The target is a type II toxin-antitoxin system RelE/ParE family toxin from Lysobacter.

Target sequence: MIRFAPRAVADLEALHAYLSRHAGYVRADHELASLVDWCGSFSIFPHRGTLRDDVLPGLRVAHHRERTAVALRVDEAHARVAILAVYPRGRDVDAALQTIGA

Starting nanobody, numbered sequentially along the chain: QVQLQESGGGLVQAGGSLRLSCAASGTSSRIGFAGWYRQAPGKERELVAGILSDGSTLYADSVKSRFTISRDNAKNTVYLQMNSLKPEDTAVYYCAADLRYSPTEVYWGQGTQVTVSS

Everything said here about structures and binding comes from computational prediction, not measurement.

## Variant 1

What happens when the nanobody's phenylalanine 33 goes to histidine in CDR1, and aspartate 54 to glutamate in CDR2?

Predicted binding is stronger, and this variant becomes the incumbent, the design on which further mutations are made. The starting nanobody has no reliable placement on the target. Now His33 hydrogen-bonds to the side chain and backbone of target Asp37 and packs against Asp37 and Ser41, while Glu54 makes no lasting contact. Histidine's ring nitrogens offer bonds that phenylalanine cannot, making it the likelier contributor, though the mutations are not separated.

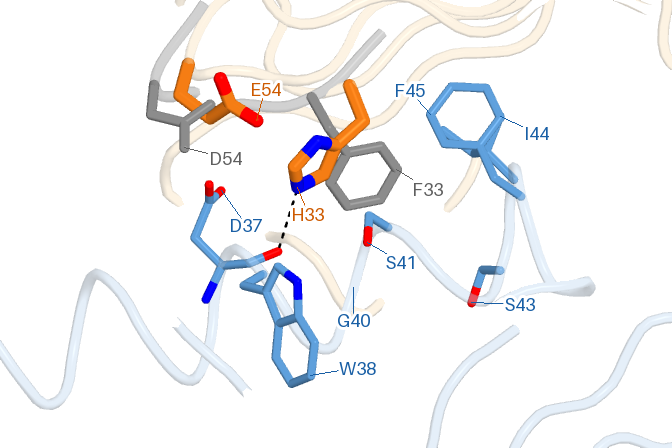
Phenylalanine 33 to histidine and aspartate 54 to glutamate near target Asp37 and Ser41, with old side chains gray, new ones orange and target residues blue. Throughout, dashed lines are the polar contacts of just the one model drawn; the description keeps to bonds found in a majority of the models.

## Variant 2

How does the nanobody fare with glycine 50 to arginine in CDR2 and valine 106 to isoleucine in CDR3?

It scores far below the incumbent. Gly50 grazes target Phe45 and Val106 rests on target Ile44, but the variant has no dependable pose. A long, charged arginine may not fit where glycine sits beside an aromatic ring, although the isoleucine could also contribute.

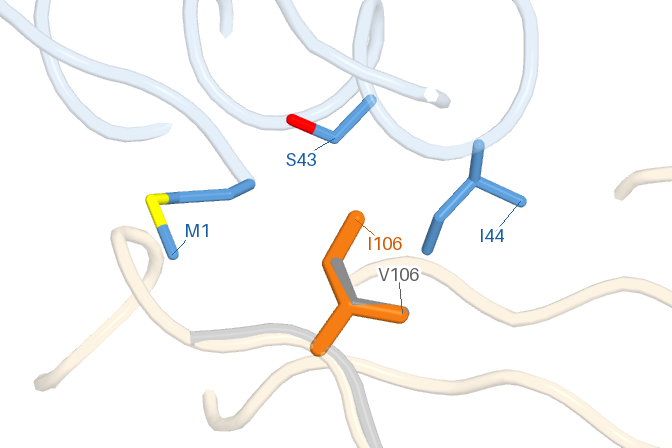
Valine 106 to isoleucine, overlaid on the earlier pose, near target Ser43 and Ile44.

## Variant 3

What is the effect of histidine 33 to tryptophan, together with threonine 104 to glycine in CDR3?

Predicted affinity falls sharply, and the binding arrangement becomes uncertain. Tryptophan's larger ring may be unable to reproduce the hydrogen bonds from His33 to target Asp37. Glycine also removes the side chain with which Thr104 leans on target Ile2, so either loss could matter.

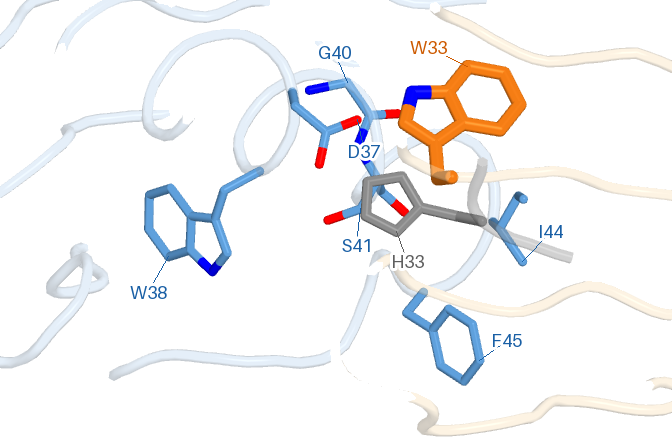
Histidine 33 to tryptophan near target Asp37, Gly40 and Ser41.

## Variant 4

In CDR2, what follows from isoleucine 51 to proline and leucine 52 to tyrosine?

The predicted effect is strongly negative. In the incumbent, Ile51 brushes target Phe45 and Leu52 packs against target Ser41 and Phe45. The variant finds no convincing placement. Proline lacks a backbone NH and may distort the strand entering the loop, while tyrosine may overfill leucine's space.

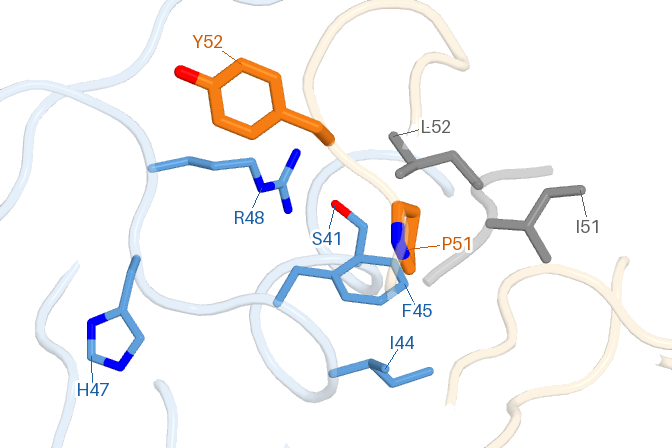
Isoleucine 51 to proline and leucine 52 to tyrosine, overlaid on the earlier pose, near target Ser41 and Phe45.

## Variant 5

Where do leucine 58 to glutamine in CDR2 and aspartate 98 to glutamate in CDR3 leave the design?

They leave it scoring below the incumbent, with no reliable pose. Leu58 packs on target Phe45, a nonpolar contact that glutamine is probably less suited to make. Asp98 only skims target Gly40 and Ile44, and glutamate keeps a negative charge beside that uncharged surface.

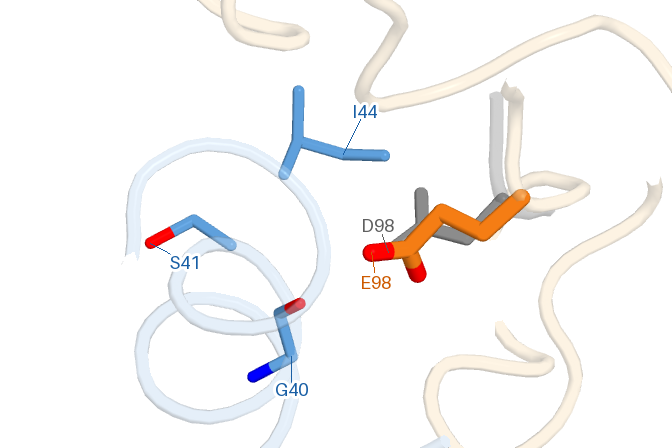
Aspartate 98 to glutamate near target Gly40 and Ile44.

## Variant 6

What does histidine 33 to tyrosine do on its own?

Predicted binding is weaker. The pose in which His33 bonds to target Asp37 and packs on Ser41 gives way to an uncertain one, and this time position 33 alone is responsible. Tyrosine can hydrogen-bond too, but through a hydroxyl at the far end of a longer side chain. The site seems to need a compact ring with polar atoms placed as in histidine.

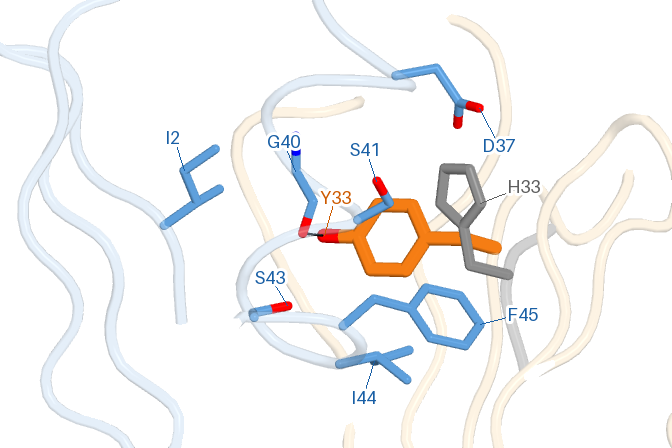
Histidine 33 to tyrosine near target Asp37, Ser41 and Ile44.

## Variant 7

How do serine 53 to glycine in CDR2 and threonine 104 to aspartate affect the prediction?

Predicted affinity falls, and the nanobody is no longer placed with confidence. Ser53 gives target Asp37 another hydrogen bond, and glycine has no hydroxyl to replace it. Aspartate also puts a charge where Thr104 packs on target Ile2. This pair cannot show which change costs more.

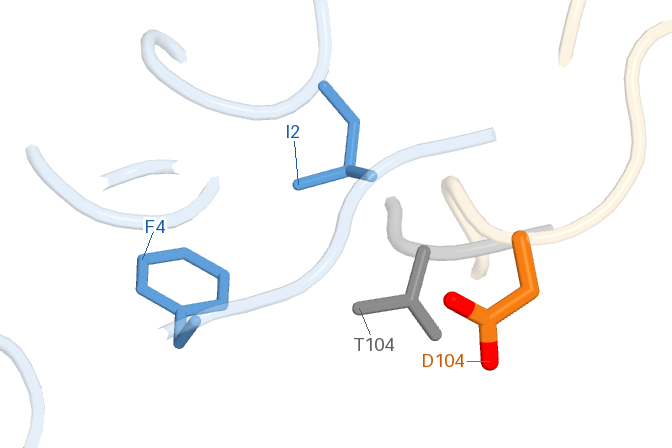
Threonine 104 to aspartate near target Ile2 and Phe4.

## Variant 8

What comes of aspartate 98 to leucine alone?

The predicted effect is positive, and this variant is the new incumbent. Where Asp98 hardly reaches target Gly40 and Ile44, Leu98 packs against both, although the nanobody's Val106 loses its packing on Ile44. The gain belongs to position 98, probably because an uncharged side chain can lie on this surface without the cost of stripping water from a carboxylate.

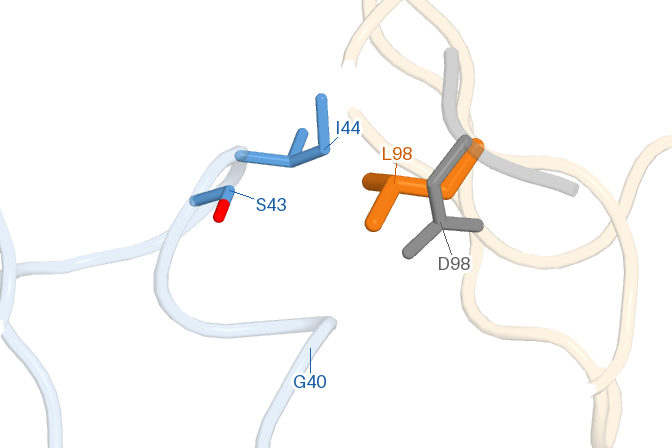
Aspartate 98 to leucine near target Gly40, Ser43 and Ile44.

## Variant 9

What results from glutamate 54 to aspartate, restoring the starting residue, combined with threonine 104 to aspartate?

This variant scores above the incumbent and replaces it. Asp54 lightly touches target Arg65, where Glu54 has no stable contact. Asp104 only brushes target Met1 and Ile2, in place of threonine's packing on Ile2. Elsewhere, Val106 gains target Ser43, while Leu98 loses its packing on target Gly40 and Pro103 its packing on target Val36.

These contacts do not clearly explain the gain, though attraction to Arg65 may help. Since Asp104 is tolerated here, the loss of Ser53 becomes the likelier explanation for variant 7.

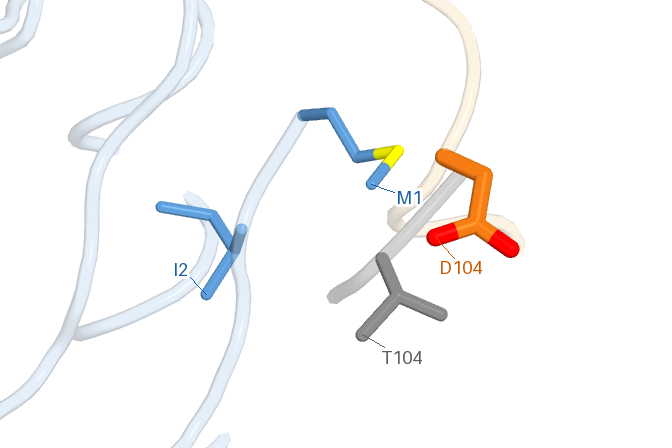
Threonine 104 to aspartate near target Met1 and Ile2.

## Variant 10

How does the design respond to aspartate 54 to serine, with alanine 96 to leucine in CDR3?

Predicted binding is much weaker. Ser54 loses the faint contact with target Arg65, and Leu96 packs on target Ile44 just as alanine does. His33 gains a hydrogen bond to target Asp37, while Val106 leaves target Ser43. Such modest shifts do not account for the drop; crowding at 96 or the missing charge at 54 might.

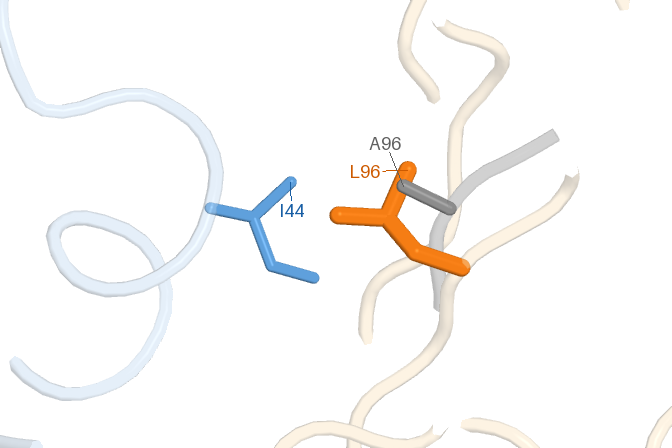
Alanine 96 to leucine beside target Ile44.

## Variant 11

What about glycine 35 to leucine in CDR1, paired with aspartate 104 to glutamate?

The variant scores well below the incumbent and lacks a trustworthy pose. Gly35 just touches target Ile44 and Phe45, so leucine may push into space those residues need. Lengthening Asp104, which only grazes target Met1 and Ile2, looks the milder change.

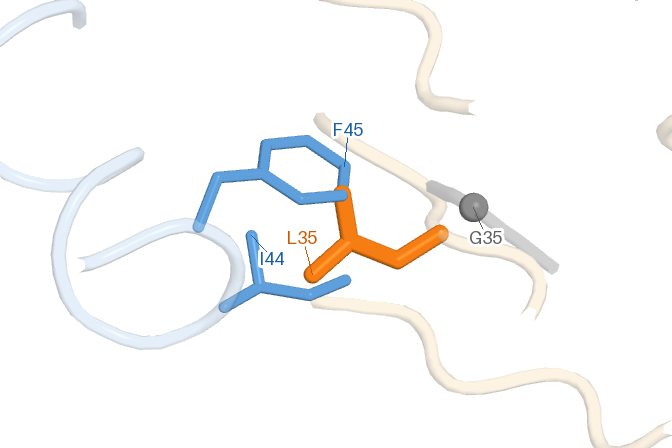
Glycine 35 to leucine, overlaid on the earlier pose, beside target Ile44 and Phe45.

## Variant 12

What difference does leucine 52 to isoleucine make?

Predicted affinity falls. Ile52 packs on target Ser41 and Phe45, as Leu52 does. His33 and Leu98 both gain packing on target Gly40, and target Ser43 exchanges Val106 for Leu98. The contacts give no evident reason for the decline. Isoleucine branches closer to the backbone, and that shape may suit the loop or the target surface less well.

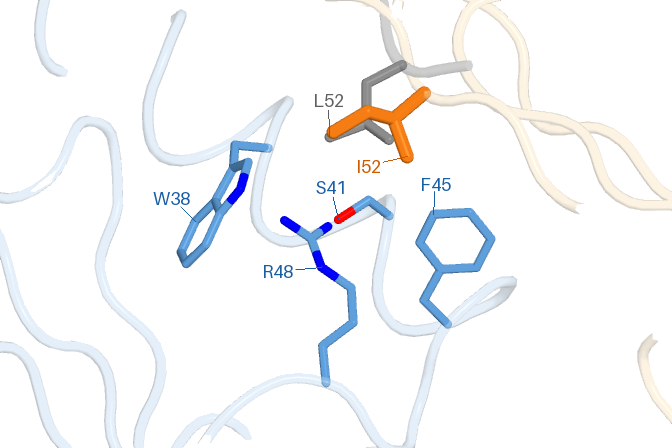
Leucine 52 to isoleucine near target Ser41 and Phe45.

## Variant 13

What happens with alanine 34 to tyrosine in CDR1 and leucine 58 to tyrosine?

The predicted effect is markedly negative, and no clear pose remains. Ala34 lies at the edge of target Ile44 and Phe45, and Leu58 packs on Phe45. Both mutations add a large ring near the same target residue, so crowding is plausible, either at the interface or within the nanobody.

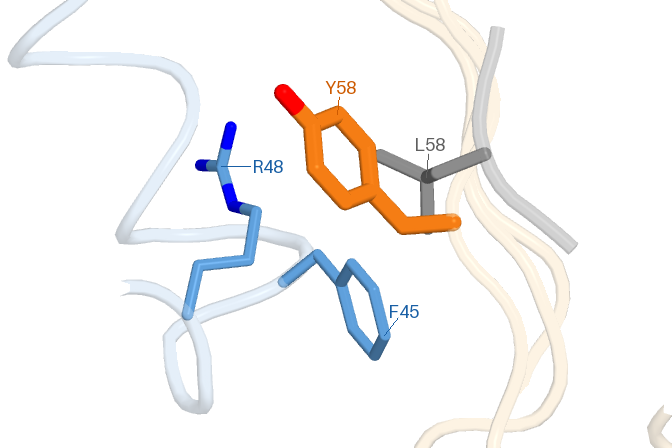
Leucine 58 to tyrosine near target Phe45 and Arg48.

## Variant 14

How do glycine 35 to valine and serine 53 to threonine compare with the incumbent?

They score far below it, despite several new contacts. Val35 packs on target Ile44 and Phe45, which glycine only skims. Thr53 hydrogen-bonds to target Asp37, which Ser53 merely brushes in this incumbent. His33 and the Tyr101 backbone also gain bonds to Asp37, and Tyr101 packs on target Ala33.

However, Leu52 loses target Ser41 and Val106 loses target Ser43. Valine may wedge the surfaces into a poorer fit, but the contacts alone do not explain so large a fall.

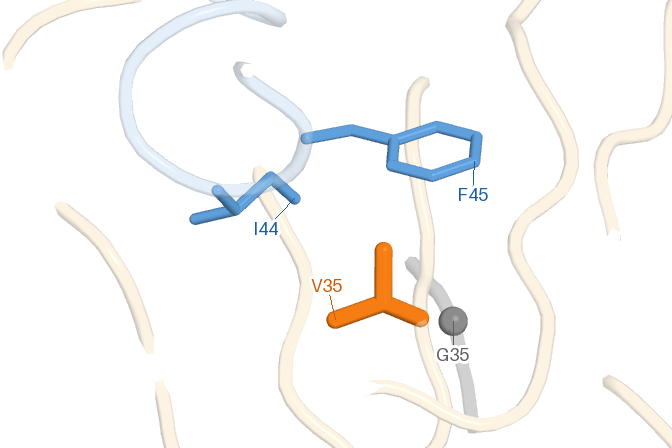
Glycine 35 to valine beside target Ile44 and Phe45.

## Variant 15

In CDR3, what is the outcome of leucine 98 to glutamine and leucine 99 to phenylalanine?

Predicted affinity rises, and the variant takes over as incumbent. Leu98 by now only grazes target Gly40 and Ile44, whereas Gln98 hydrogen-bonds to the Gly40 backbone and packs on Ile44. Leu58 also gains packing on target Arg48. Glutamine plausibly keeps the benefit of an uncharged side chain while adding a hydrogen bond. Neither leucine nor phenylalanine at 99 holds a contact with the target, though an indirect contribution cannot be excluded.

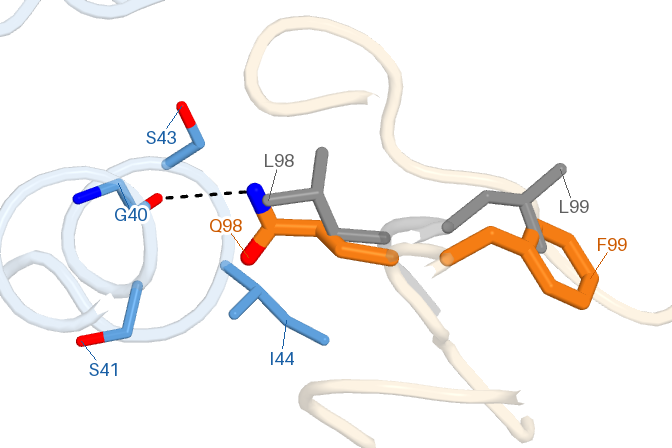
Leucine 98 to glutamine and leucine 99 to phenylalanine near target Gly40 and Ile44.

## Variant 16

What does glycine 35 to leucine do without a second mutation?

Predicted binding is far weaker, and the pose becomes unreliable. This mutation is therefore damaging by itself. Together with variants 11 and 14, it suggests that the light contact of Gly35 with target Ile44 and Phe45 reflects a close fit with little room for a side chain.

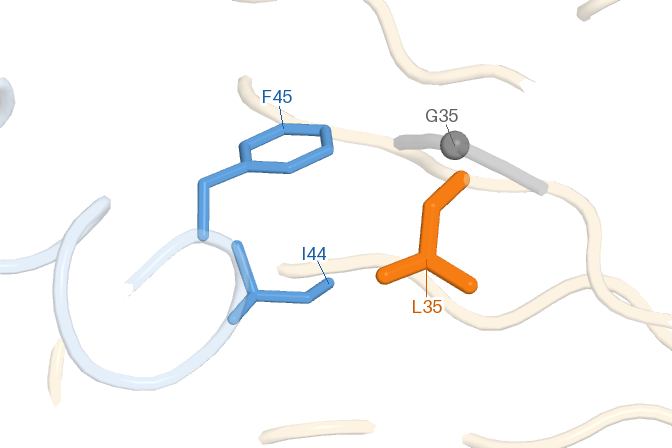
Glycine 35 to leucine beside target Ile44 and Phe45.

## Variant 17

What follows from glycine 50 to isoleucine and leucine 52 to alanine?

Predicted affinity drops steeply, with no settled placement on the target. Gly50 brushes target Phe45 and Leu52 packs on it. The pair adds bulk where there may be no room and removes it where it makes contact, so hydrophobic volume does not appear transferable between these positions.

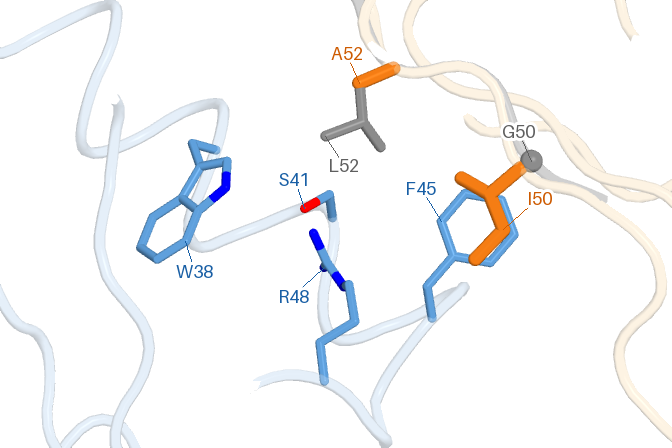
Glycine 50 to isoleucine and leucine 52 to alanine, overlaid on the earlier pose, near target Ser41 and Phe45.

## Variant 18

How does the nanobody do with histidine 33 to glutamine and glycine 50 to valine?

It scores far below the incumbent and has no credible pose. Glutamine is polar, but lacks the ring with which His33 packs on target Asp37 and Ser41 while bonding to Asp37. Valine adds bulk beside target Phe45. Arginine, isoleucine and valine at 50 all accompany large losses, though always alongside another mutation.

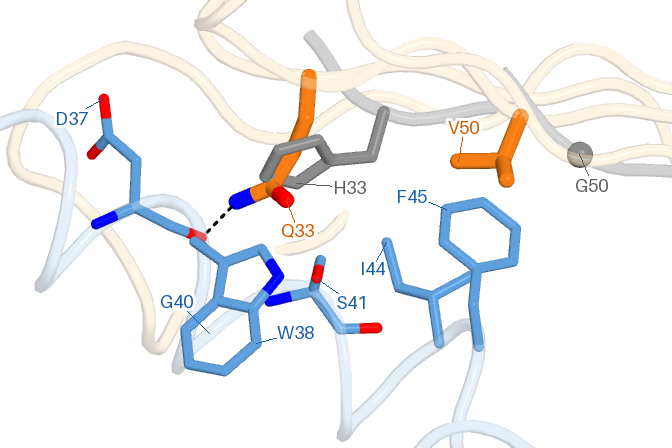
Histidine 33 to glutamine and glycine 50 to valine near target Asp37, Ser41 and Phe45.

## Variant 19

What is the effect of glutamine 98 to asparagine and aspartate 104 to leucine?

The predicted effect is strongly negative. Asn98, one carbon shorter, loses the hydrogen bond to target Gly40 and only skims Gly40 and Ile44. Leu104 goes beyond aspartate's light touch on target Ile2, forming a backbone-to-backbone hydrogen bond with it and packing on Ile2 and Phe4.

Meanwhile, three packing contacts disappear: His33 with target Asp37, the nanobody's Tyr37 with target Phe45, and Leu58 with target Arg48. A tighter hold at the edge seems not to repay a looser centre.

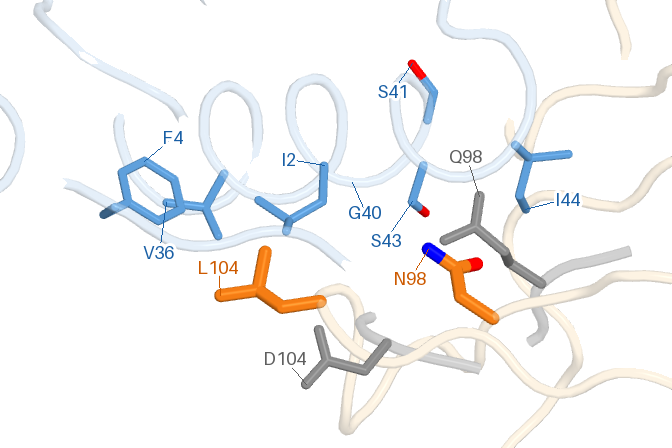
Glutamine 98 to asparagine and aspartate 104 to leucine near target Ile2, Phe4, Gly40 and Ile44.

## The final design

Variant 15 is the best overall, with a confidently modelled interface and predicted binding far stronger than at the start. It carries phenylalanine 33 to histidine, aspartate 98 to glutamine, leucine 99 to phenylalanine and threonine 104 to aspartate.

Final sequence: QVQLQESGGGLVQAGGSLRLSCAASGTSSRIGHAGWYRQAPGKERELVAGILSDGSTLYADSVKSRFTISRDNAKNTVYLQMNSLKPEDTAVYYCAAQFRYSPDEVYWGQGTQVTVSS

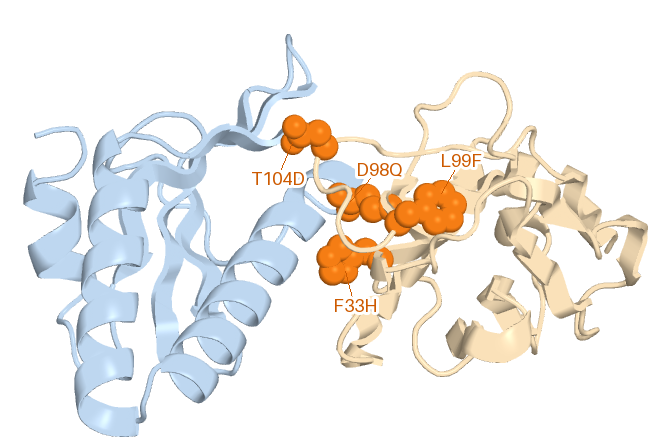
The final complex, with the target pale blue, the nanobody pale orange and side chains that differ from the start as orange spheres.

## What this target wants

The predictions favor a binder that encloses target Ile44 and Phe45 with nonpolar side chains of the right size. The nanobody's Leu47, Leu52 and Leu58 pack on Phe45, with Leu58 also reaching target Arg48. Ala96 and Val106 cover Ile44, with Val106 also on target Ser43. The framework's Tyr37 packs on Phe45 and hydrogen-bonds to the Ile44 backbone, though neither it nor Leu47 is varied here.

Beside this patch, the predictions favor precisely placed polar groups: histidine at 33 and a hydroxyl at 53 for target Asp37. Position 98 does best uncharged and long enough to pack on Ile44, with glutamine also bonding to the target Gly40 backbone. The value of Asp54, Phe99 and Asp104 is less certain.

The predictions argue against bulk at 35, tyrosine at 33 and even isoleucine at 52. On the weaker evidence of paired mutations, they also discourage larger residues at 34, 50 and 96, proline at 51, and replacing Leu58. Extra contacts are not enough to raise predicted affinity, and seem to help only when the fit around target Asp37, Ile44 and Phe45 is preserved.